Antibody substitutions at the surface of an SHSP domain-containing protein

The target is an SHSP domain-containing protein from unclassified Elusimicrobiota.

Target sequence, whose residues are named without a prefix: MRDNIYNTLDTFLEGRRPQSDTDYAAEWIPEADVAEDKDGFTVYVALPGVKREAIETEIKENILIISGRKALSPEVQKLLVRQEITTGRFYRAFKIGVQVRSSAVRASLKDGVLEVRLPKSEEAKPNKILIS

Starting antibody Fv, with heavy (H:) and light (L:) chains each numbered sequentially: VH: EVQLQESGPSLVKPSQTLSLTCSVTGDSRNPLMWSWIRKFPGNKLEYMGYILRFGYRAYHPSLKSRISITRDTSKNQYYLQLNSVTTEDTATYYCASDLLSVWGAGTTVTVSS VL: DIVLTQSPATLSVTPGDSVSLSCRASQSVYNMLHWYQQKSHESPRLLIKYASTLLSGIPSRFSGSGSGTDFTLSINSVETEDFGMYFCQQDSSSPYTFGGGTKLEIK

All structures and outcomes here are computed predictions rather than measurements, and real binding may differ.

The first mutant, H:F54P + H:A58E, is predicted to bind about as well as the starting design, which remains the current lead. In CDR-H2, H:Phe54 rests against the target's Tyr91. The smaller proline keeps that contact and reaches Ala93 as the antibody shifts position. Neither alanine nor glutamate at H:58 engages the target steadily.

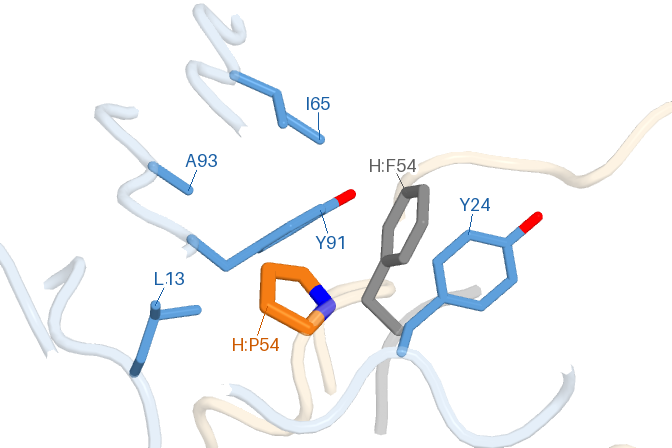
H:F54P near Tyr91 and Ala93, with the old side chain in gray, the new one in orange and target residues in blue. Only one of the repeated predictions is pictured each time, with dashes for its possible hydrogen bonds; only those that persist from model to model count as bonds in the text.

H:L32I + H:Y56F is predicted to improve binding and becomes the current lead. In CDR-H1, isoleucine covers Lys60, Ile63 and Ile65 just as leucine does. H:Tyr56 has no lasting contact, whereas phenylalanine settles against Ile29 and Tyr91. Dropping the hydroxyl may suit this nonpolar patch, although the two substitutions cannot be credited separately.

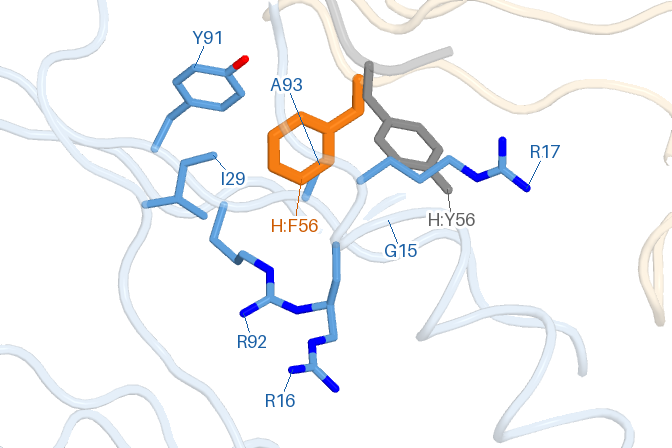
H:Y56F with target residues Ile29, Tyr91, Arg92 and Ala93.

H:F54I + L:S92N comes out behind in the prediction. H:Ile54 retains Ile65 and Tyr91 but misses Tyr24, which the current lead's phenylalanine reaches. In CDR-L3, L:Ser92 hydrogen-bonds to the backbone of Gly97, while the longer asparagine merely grazes Thr8 in an altered pose. Either loss could contribute.

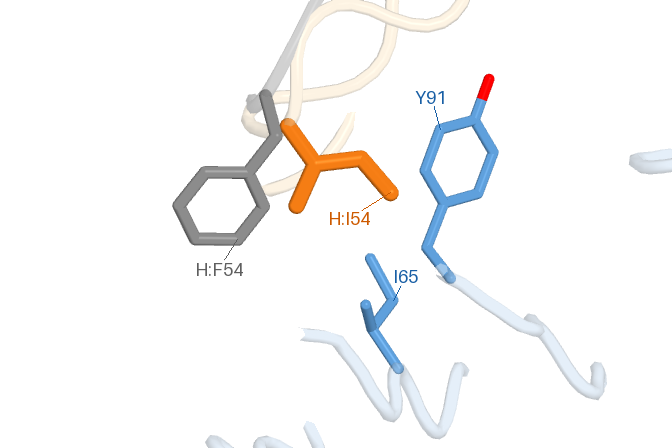
H:F54I beside target Ile65 and Tyr91, with the old binder overlaid on the new pose.

With H:I32Y + L:K49R, the antibody is predicted to bind worse. The framework substitution at L:49 preserves a salt bridge to Glu61, but H:Tyr32 loses Ile63. The antibody moves, breaking the salt bridges from H:Arg53 to Glu58 and from H:Arg57 to Asp21. Tyrosine may be too bulky for a site that accepts leucine and isoleucine.

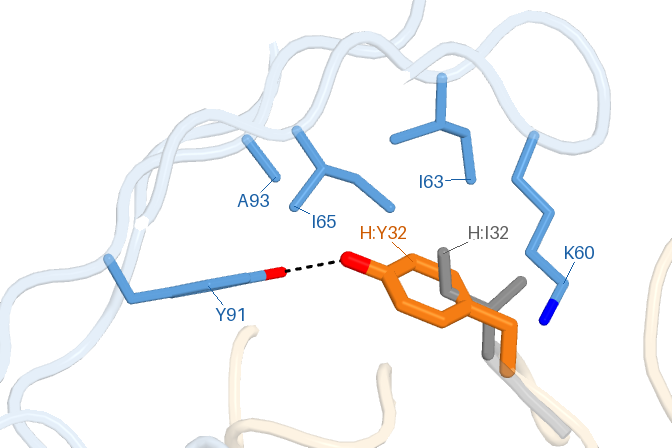
H:I32Y near target Lys60, Ile63 and Ile65, with the old binder overlaid on the new pose.

H:D98N + L:Y30H leaves predicted binding about the same. Neutralizing H:Asp98 in CDR-H3 removes its salt bridge to Lys60. In CDR-L1, histidine keeps the tyrosine's contact with Val98 but gives up its hydrogen bond and packing with Asn4. Such polar pairings may contribute little overall because water competes for the same groups.

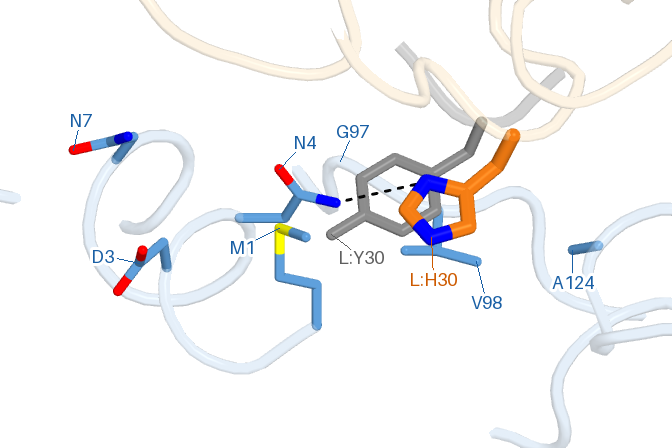
L:Y30H with target residues Asn4, Gly97 and Val98.

H:Y50H + H:L99F is predicted to diminish binding sharply. H:Tyr50 lies against Lys95, a contact histidine does not maintain. In CDR-H3, H:Leu99 touches Glu61, and the larger phenylalanine extends to Ile63 as well. The pose changes, taking H:Met33 off Ile63 and Lys95, and L:Tyr96 off Lys95. The new ring may gain its contact by displacing its neighbors.

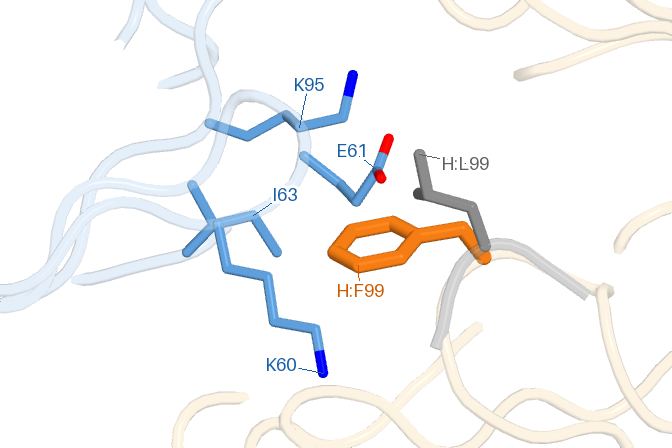
H:L99F among target Lys60, Glu61, Ile63 and Lys95.

H:D98L + L:S94H comes out level with the current lead in the prediction. Leucine cannot replace the aspartate's salt bridge to Lys60 and finds no steady partner. L:Ser94 makes no stable contact, and histidine there only brushes Asn7. Again the salt bridge appears dispensable.

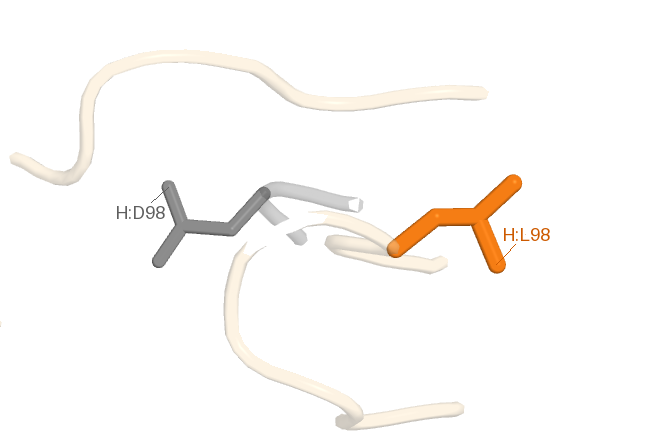
H:D98L with the old binder overlaid on the new pose and no target residue near enough to draw.

For L:S28V + L:N31S, predicted binding is essentially unchanged. Serine and valine at L:28 both sit at the fringe of Asn4. L:Asn31 hydrogen-bonds to Gln99 and lies against it, Glu123 and Ala124, whereas the shorter serine only skims Gln99. This edge of CDR-L1 therefore seems tolerant.

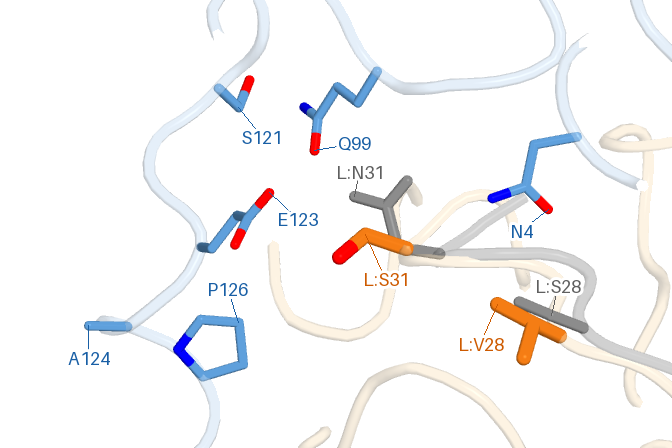
L:S28V and L:N31S with target Asn4, Gln99, Glu123 and Ala124.

H:I32L + H:F54P is predicted to bind neither better nor worse. The restored leucine holds Lys60 and Ile63 but not Ile65, and proline keeps Ile65 and Tyr91 but not Tyr24. Gains elsewhere, including H:Phe56 against Pro18 and a salt bridge from H:Arg71 to Asp21, may offset these losses.

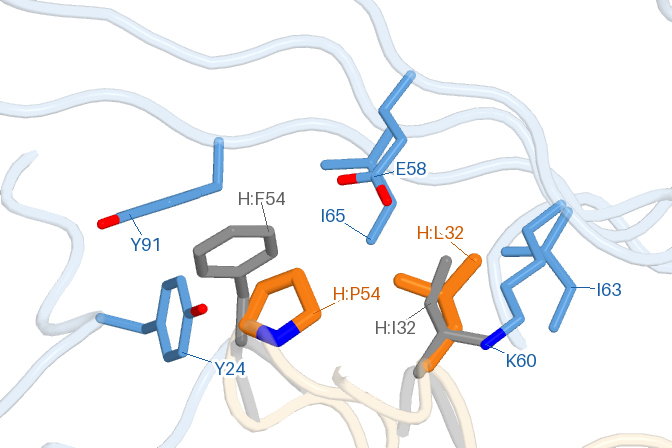
H:I32L and H:F54P with target Tyr24, Lys60, Ile63, Ile65 and Tyr91.

The prediction for H:Y50D + H:D98S is about even with the current lead. H:Asp50 loses the tyrosine's contact with Lys95 and forms no steady bridge to it, despite their opposite charges. H:Ser98 trades the Lys60 salt bridge for a faint touch on Glu61. Since H:Tyr50 can be spared here, H:L99F becomes the likelier cause of the earlier drop with H:Y50H + H:L99F.

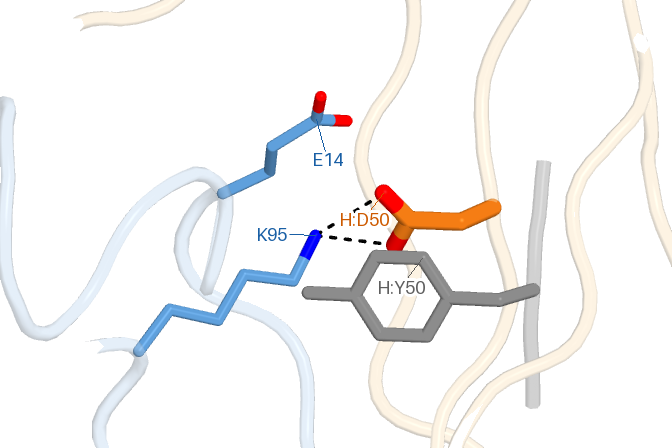
H:Y50D with target Glu14 and Lys95.

H:I32F + H:F56N is predicted to impair binding severely. The mutant cannot be placed reliably on the target, so its contacts are unknown. Plausibly, phenylalanine crowds the Lys60, Ile63 and Ile65 site that isoleucine fits, while the small, polar asparagine cannot replace a ring against Ile29 and Tyr91.

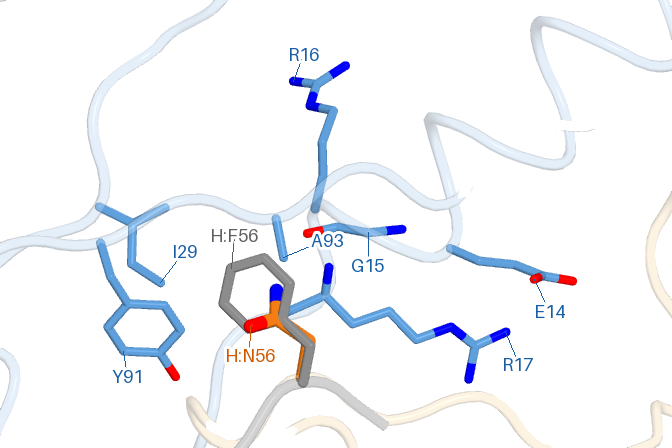
H:F56N overlaid on the earlier design's pose, near target Ile29, Tyr91 and Ala93.

H:R53I + H:G55N makes little difference to predicted binding. H:Arg53 pairs with Glu58 but also sits near the positive Lys60, so isoleucine removes both an attraction and a repulsion while resting on Tyr24. H:Gly55 scarcely meets Thr22, whereas asparagine hydrogen-bonds to Asp21, which loses its bridge to H:Arg57. These exchanges may roughly cancel.

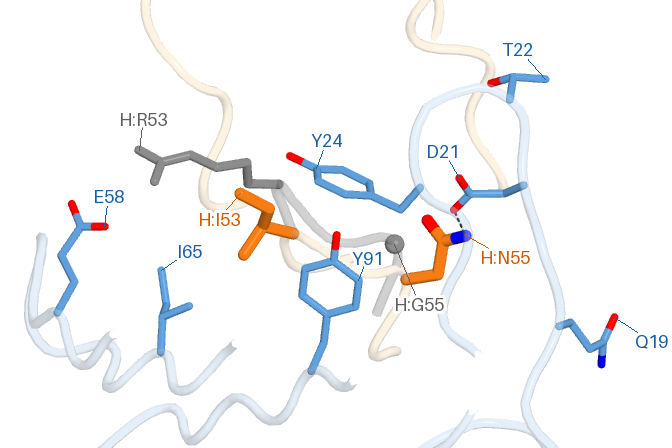
H:R53I and H:G55N with target Asp21, Thr22, Tyr24 and Glu58.

H:F54P + L:N31S is predicted to boost binding, and both substitutions join the current lead. Proline keeps Ile65 and Tyr91 while releasing Tyr24, and serine keeps the Gln99 hydrogen bond without the asparagine's wider packing. H:Arg57 gains contact with Pro18. Proline may steady the CDR-H2 turn, but each substitution has already appeared in neutral mutants, and the contacts do not clearly explain why this pairing differs.

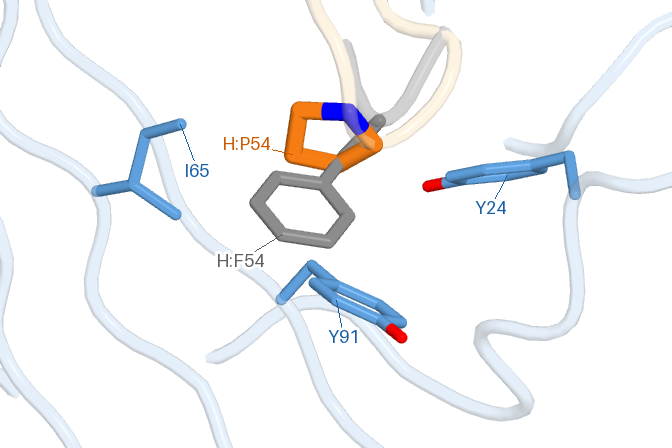
H:F54P beside target Tyr24, Ile65 and Tyr91.

H:D98G + L:S93I comes out far behind the new lead in the prediction. Glycine forfeits the Lys60 salt bridge, and isoleucine, replacing a serine with no steady contact, just grazes Thr11. The antibody shifts, drawing H:Met33 and H:Tyr50 away from Lys95. Because asparagine, leucine and serine are tolerated at H:98, glycine's flexibility is a likelier problem than the missing charge.

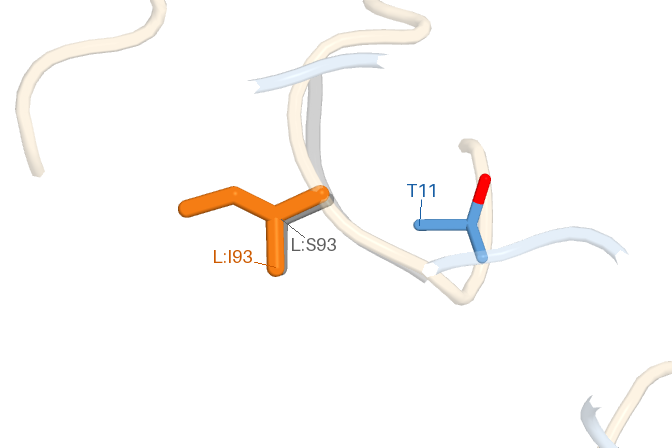
L:S93I near target Thr11, with the old binder overlaid on the new pose.

H:L52I + H:D98G is predicted to bind much worse. H:Leu52 sits against Ile63, but isoleucine, branched nearer the backbone, makes only glancing contact. The Lys60 bridge disappears, and in the altered pose H:Pro54 leaves Ile65 while H:Phe56 leaves Arg92 and Ala93. A second large drop with H:Gly98 supports the idea of a loosened CDR-H3, though H:L52I may share responsibility.

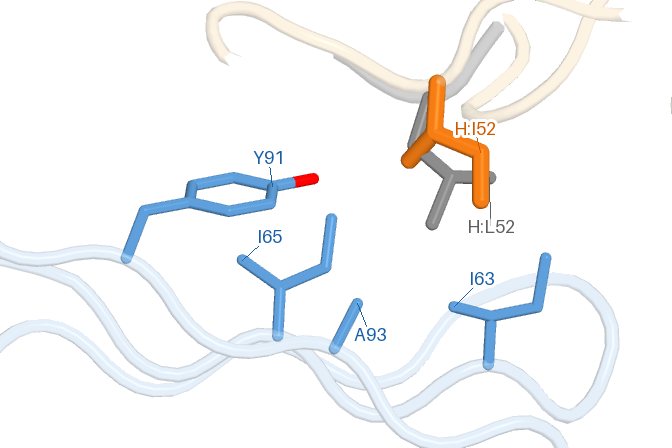
H:L52I with target Ile63, Ile65, Tyr91 and Ala93.

L:D91N + L:S93I comes out ahead in the prediction and becomes the current lead. At L:91, a salt bridge to Lys95 gives way to a hydrogen bond from the asparagine's backbone. L:Ile93 supplies nonpolar surface against Thr8 where serine has no steady partner, and H:Tyr50 and H:Leu52 now meet Phe12. Either substitution may drive the gain, but the result further implicates glycine in the decline of H:D98G + L:S93I.

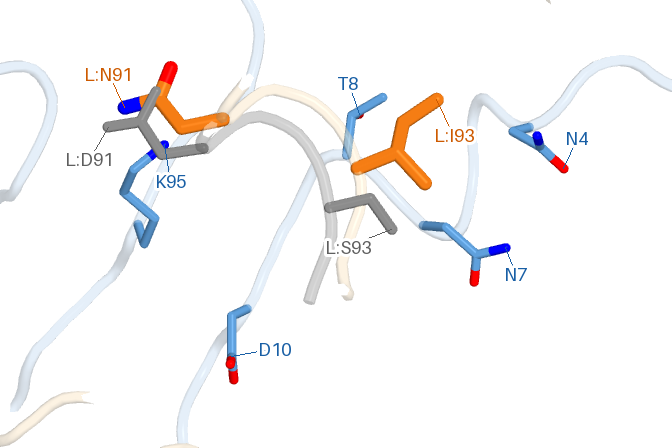
L:D91N and L:S93I with target Thr8, Asp10 and Lys95.

H:R57E + L:S92A is predicted to diminish binding greatly. H:Arg57 hydrogen-bonds with Arg16 and the backbone of Arg17. Glutamate loses these links, staying against Gln19 and bonding to its backbone instead. L:Ala92 lacks the hydroxyl that reaches Gly97 and only brushes Asp10. The pose shifts, and either the charge reversal or the lost hydroxyl could be responsible.

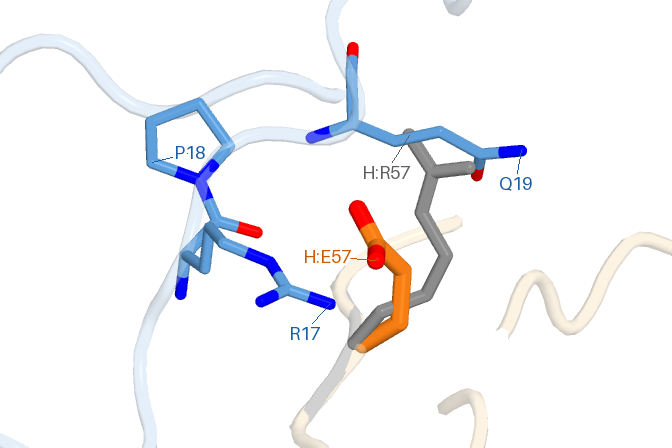
H:R57E near target Arg17, Pro18 and Gln19, with the old binder overlaid on the new pose.

The best design overall carries H:L32I + H:F54P + H:Y56F + L:N31S + L:D91N + L:S93I. It is predicted to bind far better than the starting antibody, and its interface is modelled with confidence.

Final sequence: VH: EVQLQESGPSLVKPSQTLSLTCSVTGDSRNPIMWSWIRKFPGNKLEYMGYILRPGFRAYHPSLKSRISITRDTSKNQYYLQLNSVTTEDTATYYCASDLLSVWGAGTTVTVSS VL: DIVLTQSPATLSVTPGDSVSLSCRASQSVYSMLHWYQQKSHESPRLLIKYASTLLSGIPSRFSGSGSGTDFTLSINSVETEDFGMYFCQQNSISPYTFGGGTKLEIK

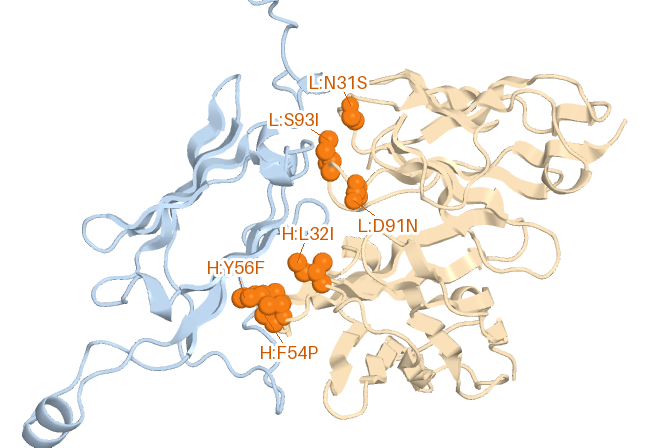
The final complex, with the target in pale blue, the binder in pale orange and side chains that differ from the start as orange spheres.

Against this target, the predictions favor closely fitted nonpolar side chains over the strand residues Ile63, Ile65, Tyr91 and Ala93. That means isoleucine or leucine at H:32, with H:Met33, H:Leu52 and, in this combination, H:Pro54 alongside. Phenylalanine at H:56 extends the patch to Phe12, Pro18 and Ile29. In the light chain, L:Met32 covers Asn62 and Gly97 through Gln99, while the favored pairing of neutral L:Asn91 and nonpolar L:Ile93 meets Lys95 and Thr8.

Around that core, the predictions favor keeping the small hydroxyl side chain of L:Ser92 for the Gly97 backbone, and H:Arg57 for the loop from Arg16 to Gln19. The Lys60 salt bridge and the outer contacts of CDR-L1 appear more negotiable. The changes to avoid are aromatic rings at H:32 or H:99, glycine at H:98, a small polar residue at H:56 and a negative charge at H:57, although each of these cautions is inferred from mutants with two substitutions.